# Substitutions in a minibinder against a MogA/MoaB family protein

The binder covered a target surface made up of a helix, a neighbouring strand and the loops around them. The target was a MogA/MoaB family molybdenum cofactor biosynthesis protein from Bacillaceae, and the binder was a 72-residue minibinder. All structures and effects on binding were computed, not measured in a laboratory.

Target sequence: MWKVVVITVSNSVFQRKKPADTAVQIISCLHDCLNLHDGLKDSTISQDCVPDEIETIRETLIQWIDRERADLIITTGGTGLSRDDVTPEATRQVIDRFIPGMAEEMRRMALQTSRRAMLTRGLAGTRGNSLIINLPGSPESALTCLHAIHDQLLHALQVLQEDREQLAKEHKEIW

Starting design: QRFVGFYKQILEAALDYLEKKAGKERLKKYIEILKEKGLDVENKDEMSDEQLKEAIDILIRLDAKYKKEKAQ

Folding the sequences together gives this model.
Amino acid sequence: MWKVVVITVSNSVFQRKKPADTAVQIISCLHDCLNLHDGLKDSTISQDCVPDEIETIRETLIQWIDRERADLIITTGGTGLSRDDVTPEATRQVIDRFIPGMAEEMRRMALQTSRRAMLTRGLAGTRGNSLIINLPGSPESALTCLHAIHDQLLHALQVLQEDREQLAKEHKEIW
Amino acid sequence: QRFVGFYKQILEAALDYLEKKAGKERLKKYIEILKEKGLDVENKDEMSDEQLKEAIDILIRLDAKYKKEKAQ
């Protein structure tokens, strides 16, 4: 069972000036990647939306990780060079350990169709036993990045889940 | 953070996406399945947030199942 959230980081979506088109496509892809189409799994994919503001993004990430105990947090938007693009800066304040190989592979795949991909600043990393991945805001770019790493998502989540379960078994403390 | 109408906006985006990807006839089948479950997405303004979330989940799962069966 996986608890997943897709967070749209966009002033325009938050202000209801633009629909959350990219999030729907990401969710559809995640159902395939995590084998959620079978009716026997009790996994959830939630959605959220925040403006392009560092403090709000950071607080929302922490709420989903620390309070809601999400296993996978995907953001879409805020990864470019615009002054308002602050998702990586907020993410950096939340994660414990970076996974540079995921960000590298997403960029490598995106570069095959657009050299503008060298300008993207999205991160991947962990906080506790939660996996956090920044995706670009456009549907085509977000799906290209997700497809680049999709085959490793289930394994990564399983490793983090096993570590969480091991820590829970070590529940006795000498205090 | 969720604003009023957030889940309705997501449902509208999902319906538009699936019409483009799966086609009108297949989307009609998904809509009929939802209606049989009490989730009338053609009357989405009358749906609660809980009903909207449920409709979105079922719709995406139905399309994922179809894509898997077609690929076999």

In the starting model, the binder's N-terminal loop lay against target V13, F14 and R16. Its helix 1 ran from target Q47, D48 and C49 to V24 and Q25, while helix 3 covered target I27, S28, H31 and H37. Each variant was built on, and compared with, the best design so far, termed the incumbent.

## A13N

Under A13N, predicted affinity moved downward. Binder A13, in helix 1, had rested against target D21, and the variant could not be placed reliably. A larger, polar side chain may have been hard to accommodate there.

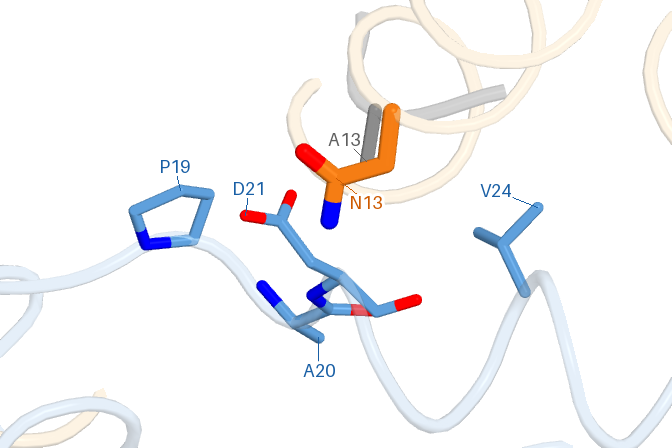
A13N laid onto the earlier pose, with the old side chain gray, the new one orange, and target P19, A20, D21 and V24 blue. The close-ups each come from a single predicted structure, whose polar contacts are dashed; only those that persist from model to model count as bonds in the text.

## D57E

Here D57E lowered predicted binding. Binder D57, in helix 3, had only grazed target H31. Glutamate kept the negative charge and extended its reach, but the resulting pose was too uncertain to explain the loss.

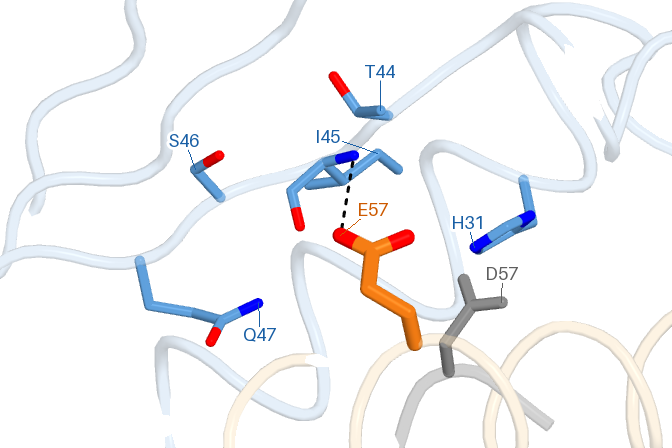
D57E with target H31, T44, I45, S46 and Q47.

## I60L + R61E

For I60L + R61E, the prediction showed essentially no change from the incumbent, which was retained. In helix 3, L60 kept target I27 and S28 but exchanged H31 for V24. E61 still touched target H31 and added H37, but lacked the arginine's hydrogen bonds to the L36 and S43 backbone and sat near the like-charged D38.

Binder K68 lost its salt bridge to target D38, while binder D57 gained a backbone hydrogen bond with target H31. Gains and losses may have cancelled.

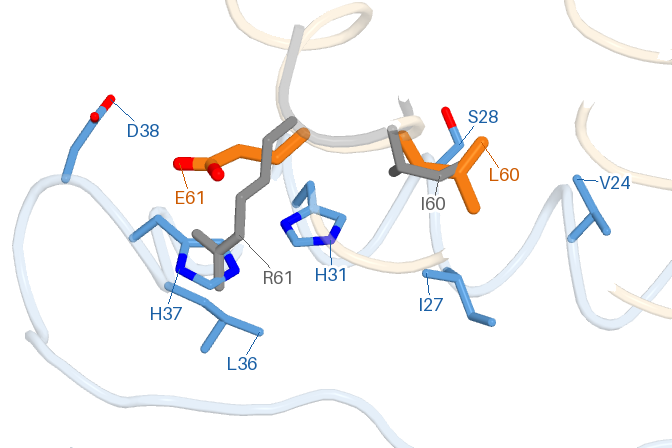
I60L + R61E with target V24, I27, S28, H31, L36, H37 and D38.

## A14Q + A55V

A14Q + A55V presumably made the binder inferior to the incumbent, according to the model, and left its pose uncertain. Binder A14, in helix 1, had sat against target V24, whereas A55, in helix 3, had no persistent target contact. Glutamine may have crowded the valine, but neither substitution was tested alone.

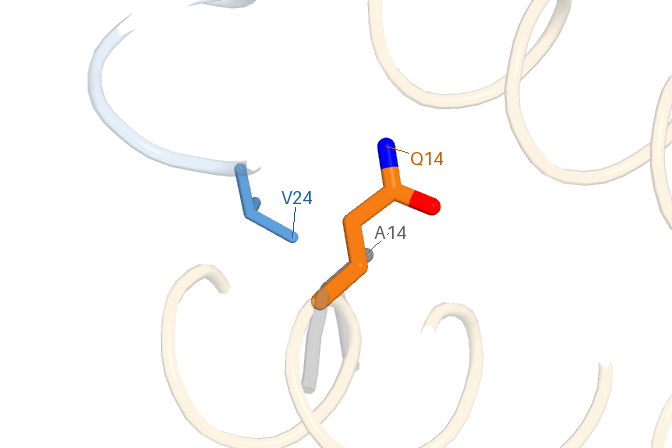
A14Q laid onto the earlier pose, with target V24.

## F6L

The F6L variant was predicted to be a weaker binder than the incumbent, and no dependable pose emerged. Binder F6, in helix 1, had lain across target Q47, D48 and C49. Leucine is also hydrophobic, so this patch appeared to prefer the broad, flat face of an aromatic ring.

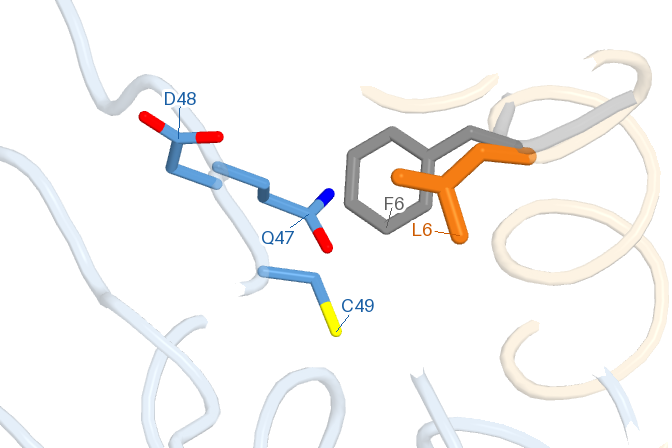
F6L laid onto the earlier pose, with target Q47, D48 and C49.

## A64S

With A64S, the modelled interaction was reinforced. Binder A64, in helix 3, had leaned on target H37, whereas S64 hydrogen-bonded to target D32. A hydroxyl adds little bulk and is a good donor to a carboxylate, which probably accounted for the gain. This variant became the incumbent.

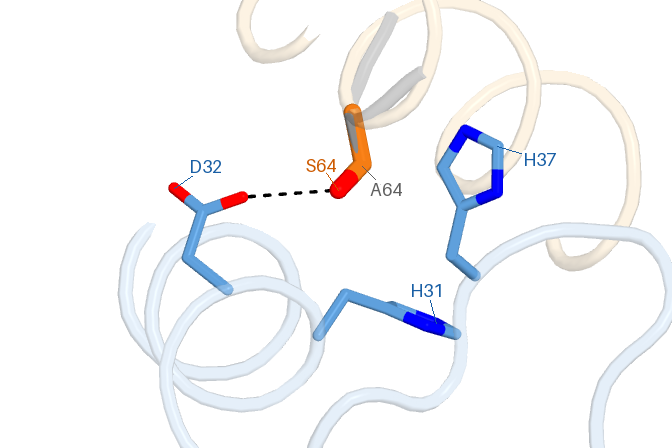
A64S with target H31, D32 and H37.

## Q1L + A13L

Under Q1L + A13L, predicted affinity fell steeply, and the pose became unreliable. Binder Q1, in the N-terminal loop, had brushed target F14, D48, C49 and T56, and binder A13 had lightly touched target A20, D21 and V24. Together with A13N, the result suggested limited room at position 13, although Q1L could have contributed.

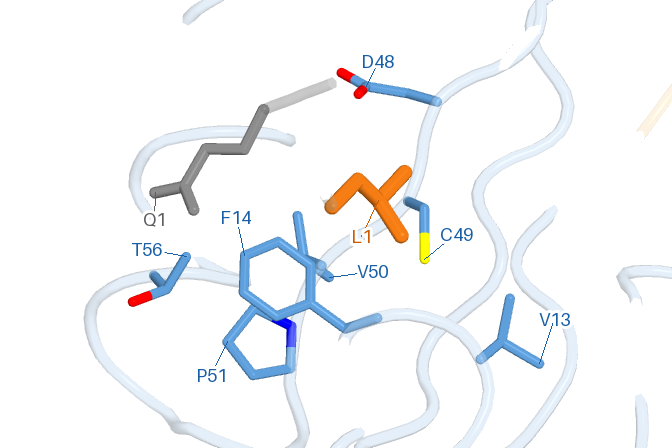
Q1L laid onto the earlier pose, with target V13, F14, D48, C49, V50, P51 and T56.

## K53N + D57N

Here K53N + D57N raised predicted binding greatly, and both were carried forward. In helix 3, K53 had made no lasting target contact and D57 had only skimmed target H31. Both asparagines hydrogen-bonded to the backbone of target I45, and N57 also nestled against that residue and hydrogen-bonded to H31.

Binder F6 and Y7 gained contact with target A20 and Q47, respectively. Binder Q9 lost target P19, and binder R61 lost its bond to the target L36 backbone. An amide can both donate and accept hydrogen bonds, which plausibly suited the exposed strand backbone better than aspartate or glutamate did at position 57. The contribution of each asparagine was not isolated.

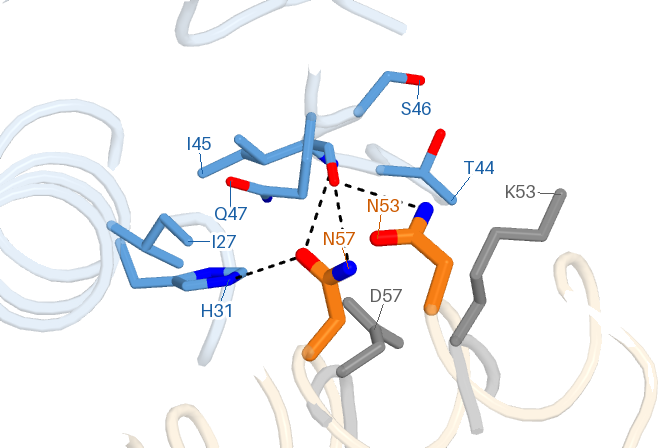
K53N + D57N with target I27, H31, T44, I45, S46 and Q47.

## Y7Q

Y7Q registered no appreciable predicted change from the incumbent and was not adopted. Binder Y7, in helix 1, had lain against target Q47 and hydrogen-bonded to its backbone. Glutamine kept only the hydrogen bond, suggesting that the ring contact was dispensable.

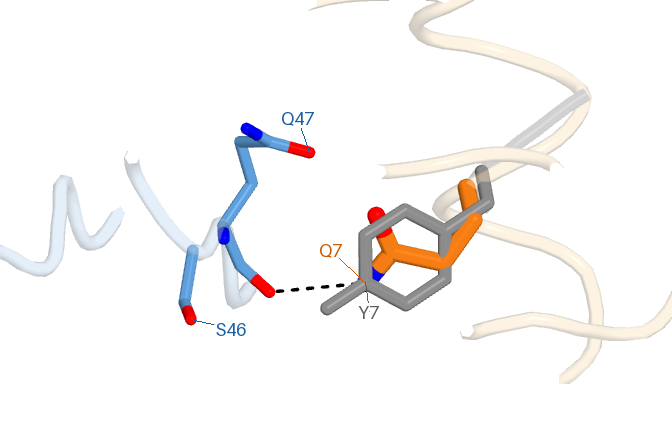
Y7Q with target S46 and Q47.

## F6Y + I10V

In terms of predicted binding, F6Y + I10V made the binder superior to the incumbent, which it replaced. Y6 preserved the ring's contacts with target A20, Q47, D48 and C49 and added a hydrogen bond to target T8. One turn along helix 1, I10 had pressed against target A20, whereas the smaller V10 only grazed A20, V24 and Q47.

Binder Q9 gained a hydrogen bond to the target V13 backbone, and binder A13 settled against target A20. The added hydroxyl was a plausible source of the gain, but its effect could not be separated from that of I10V.

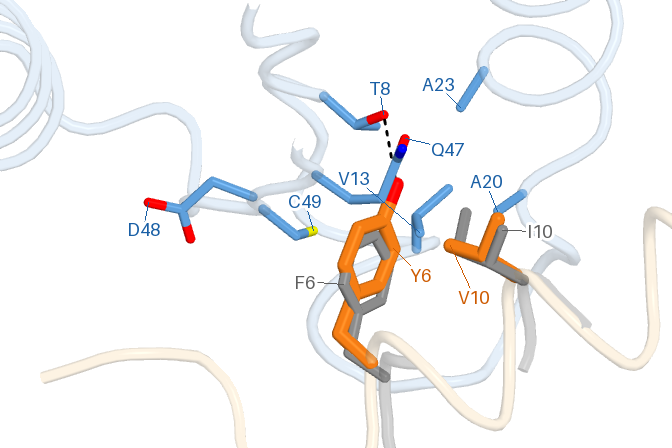
F6Y + I10V with target T8, V13, A20, A23, Q47, D48 and C49.

## R61K

The R61K variant was predicted to bind about as well as the incumbent and was set aside. Binder R61 had rested on target H31 and H37; lysine kept H31 and hydrogen-bonded to the target S43 backbone. Like the earlier variant containing glutamate, this suggested a tolerant position.

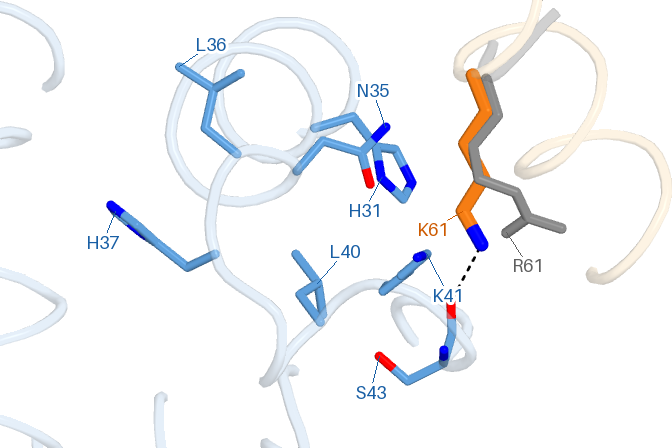
R61K with target H31, N35, L36, H37, L40, K41 and S43.

## F3Y + Q9V

With F3Y + Q9V, the modelled interaction was essentially undisturbed, and the incumbent stood. In the N-terminal loop, Y3 retained the phenylalanine's contacts with target F14, R16 and C49, added V13 and hydrogen-bonded to R16. In helix 1, V9 gave up the glutamine's hydrogen bonds to the target V13 and K18 backbone and merely brushed A20.

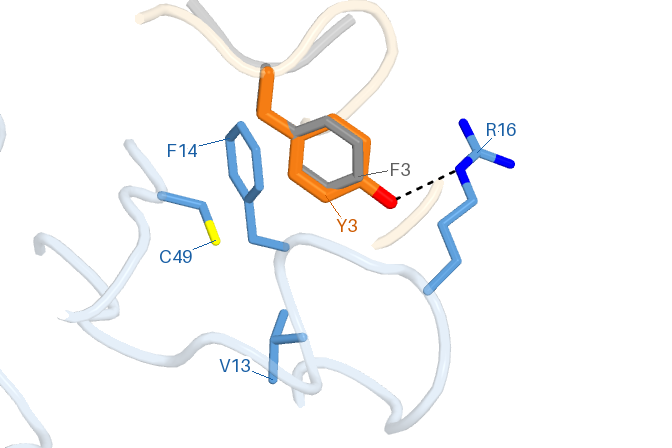
F3Y with target V13, F14, R16 and C49.

## F3Y

Under F3Y alone, predicted affinity scarcely moved, and the substitution was not kept. Tyrosine stayed against target F14 and R16 and again hydrogen-bonded to R16, but lost C49. Since both F3Y variants matched the incumbent, neither this new bond nor those of binder Q9 appeared decisive.

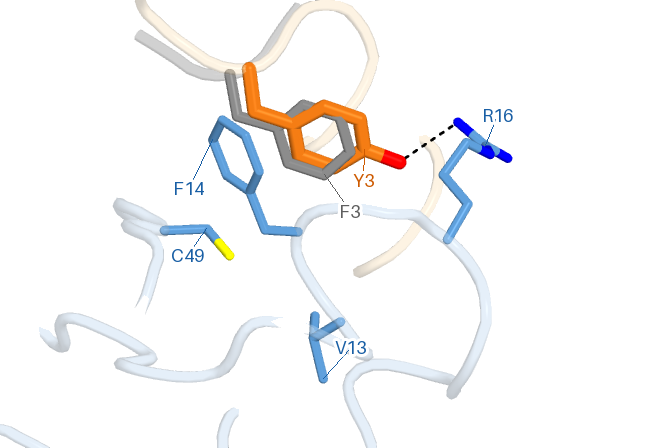
F3Y alone with target V13, F14, R16 and C49.

## I56D + K68Q

Here I56D + K68Q lowered predicted binding sharply, leaving no trustworthy pose. In helix 3, I56 had made only slight contact with target I27, as had K68 with target N35. A carboxylate beside a nonpolar side chain may have been costly, and the pair also made the binder more negative near an acidic surface. Neither explanation was tested separately.

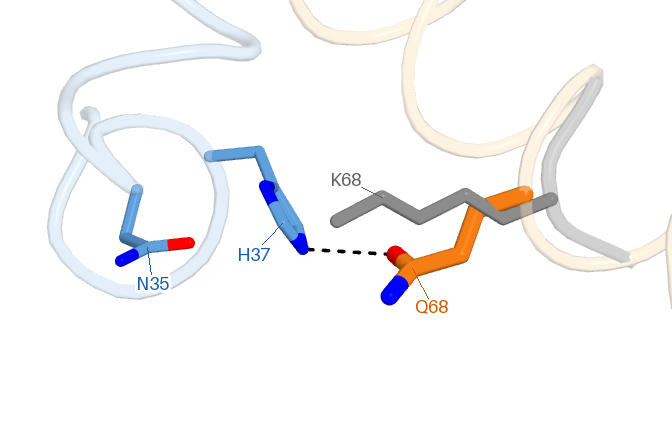
K68Q with target N35 and H37.

## K21V + I60V

K21V + I60V was computed to be level with the incumbent and was not taken further. Binder position 21, in helix 1, had no stable target contact with either side chain. The shorter V60 kept target S28 and H31 but lost I27, at no evident cost.

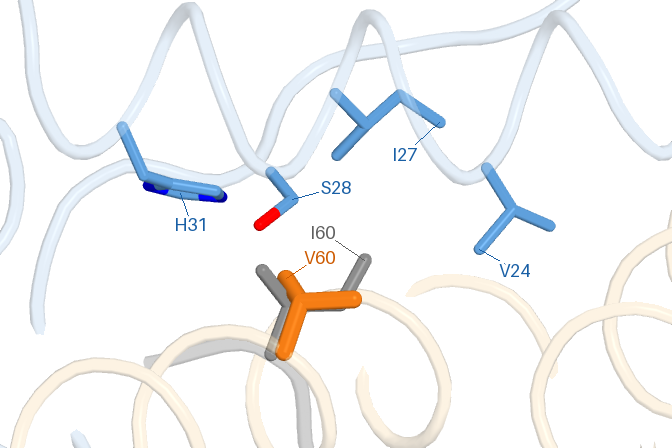
I60V with target V24, I27, S28 and H31.

## I60F

I60F made the binder superior to the incumbent in predicted binding and was adopted. Phenylalanine kept the isoleucine's contacts with target I27, S28 and H31 and extended to V24. Binder S64 gained contact with target H31, while binder Q9 lost its bond to the target V13 backbone and binder A13 lost target A20. The ring probably covered this helix face more fully than isoleucine, leucine or valine had.

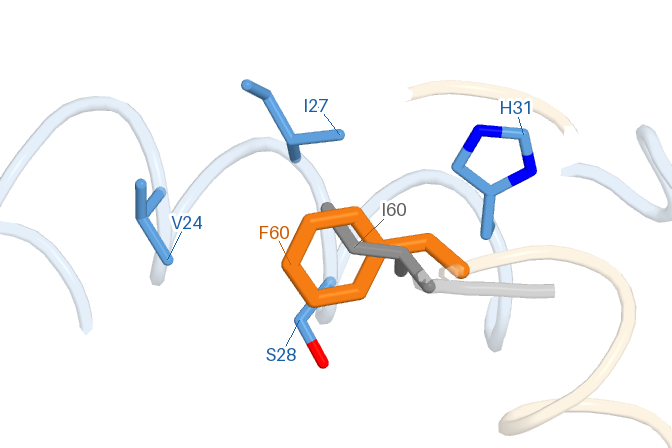
I60F with target V24, I27, S28 and H31.

## The final design and the target's preferences

The best design combined F6Y, I10V, K53N, D57N, I60F and A64S. It was predicted to bind far better than the starting design, with a confidently modelled interface.

Final design: QRFVGYYKQVLEAALDYLEKKAGKERLKKYIEILKEKGLDVENKDEMSDEQLNEAINILFRLDSKYKKEKAQ

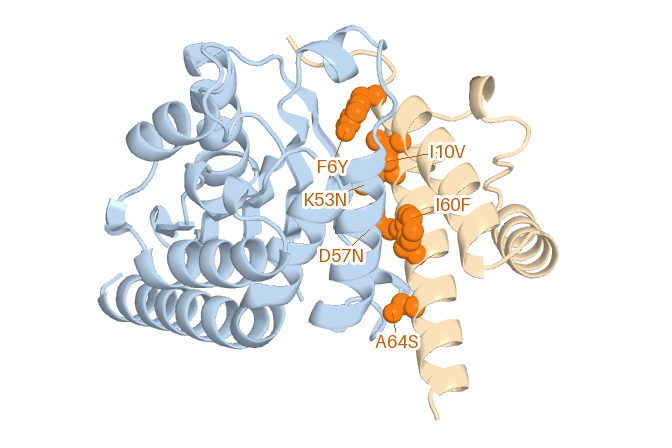
The final complex, with the target pale blue, the binder pale orange and the side chains that differ from the start as orange spheres.

The predictions favored two aromatic anchors: tyrosine at binder position 6, across target Q47 to C49 with a hydrogen bond to T8 (gained alongside V10), and phenylalanine at 60, on the target helix from V24 to H31. They also favored paired asparagines at 53 and 57, facing the target I45 backbone, and serine at 64, bonded to target D32. Binder F3, V4, Y17 and K67 contributed further contacts, although their necessity was not tested. Positions 3, 7, 9 and 61 tolerated the alternatives tried.

The predictions disfavored leucine at binder position 6, glutamate at 57 and asparagine at 13. Less certainly, because the evidence came from paired substitutions, they supported keeping positions 13 and 14 small, position 56 nonpolar and position 68 positively charged.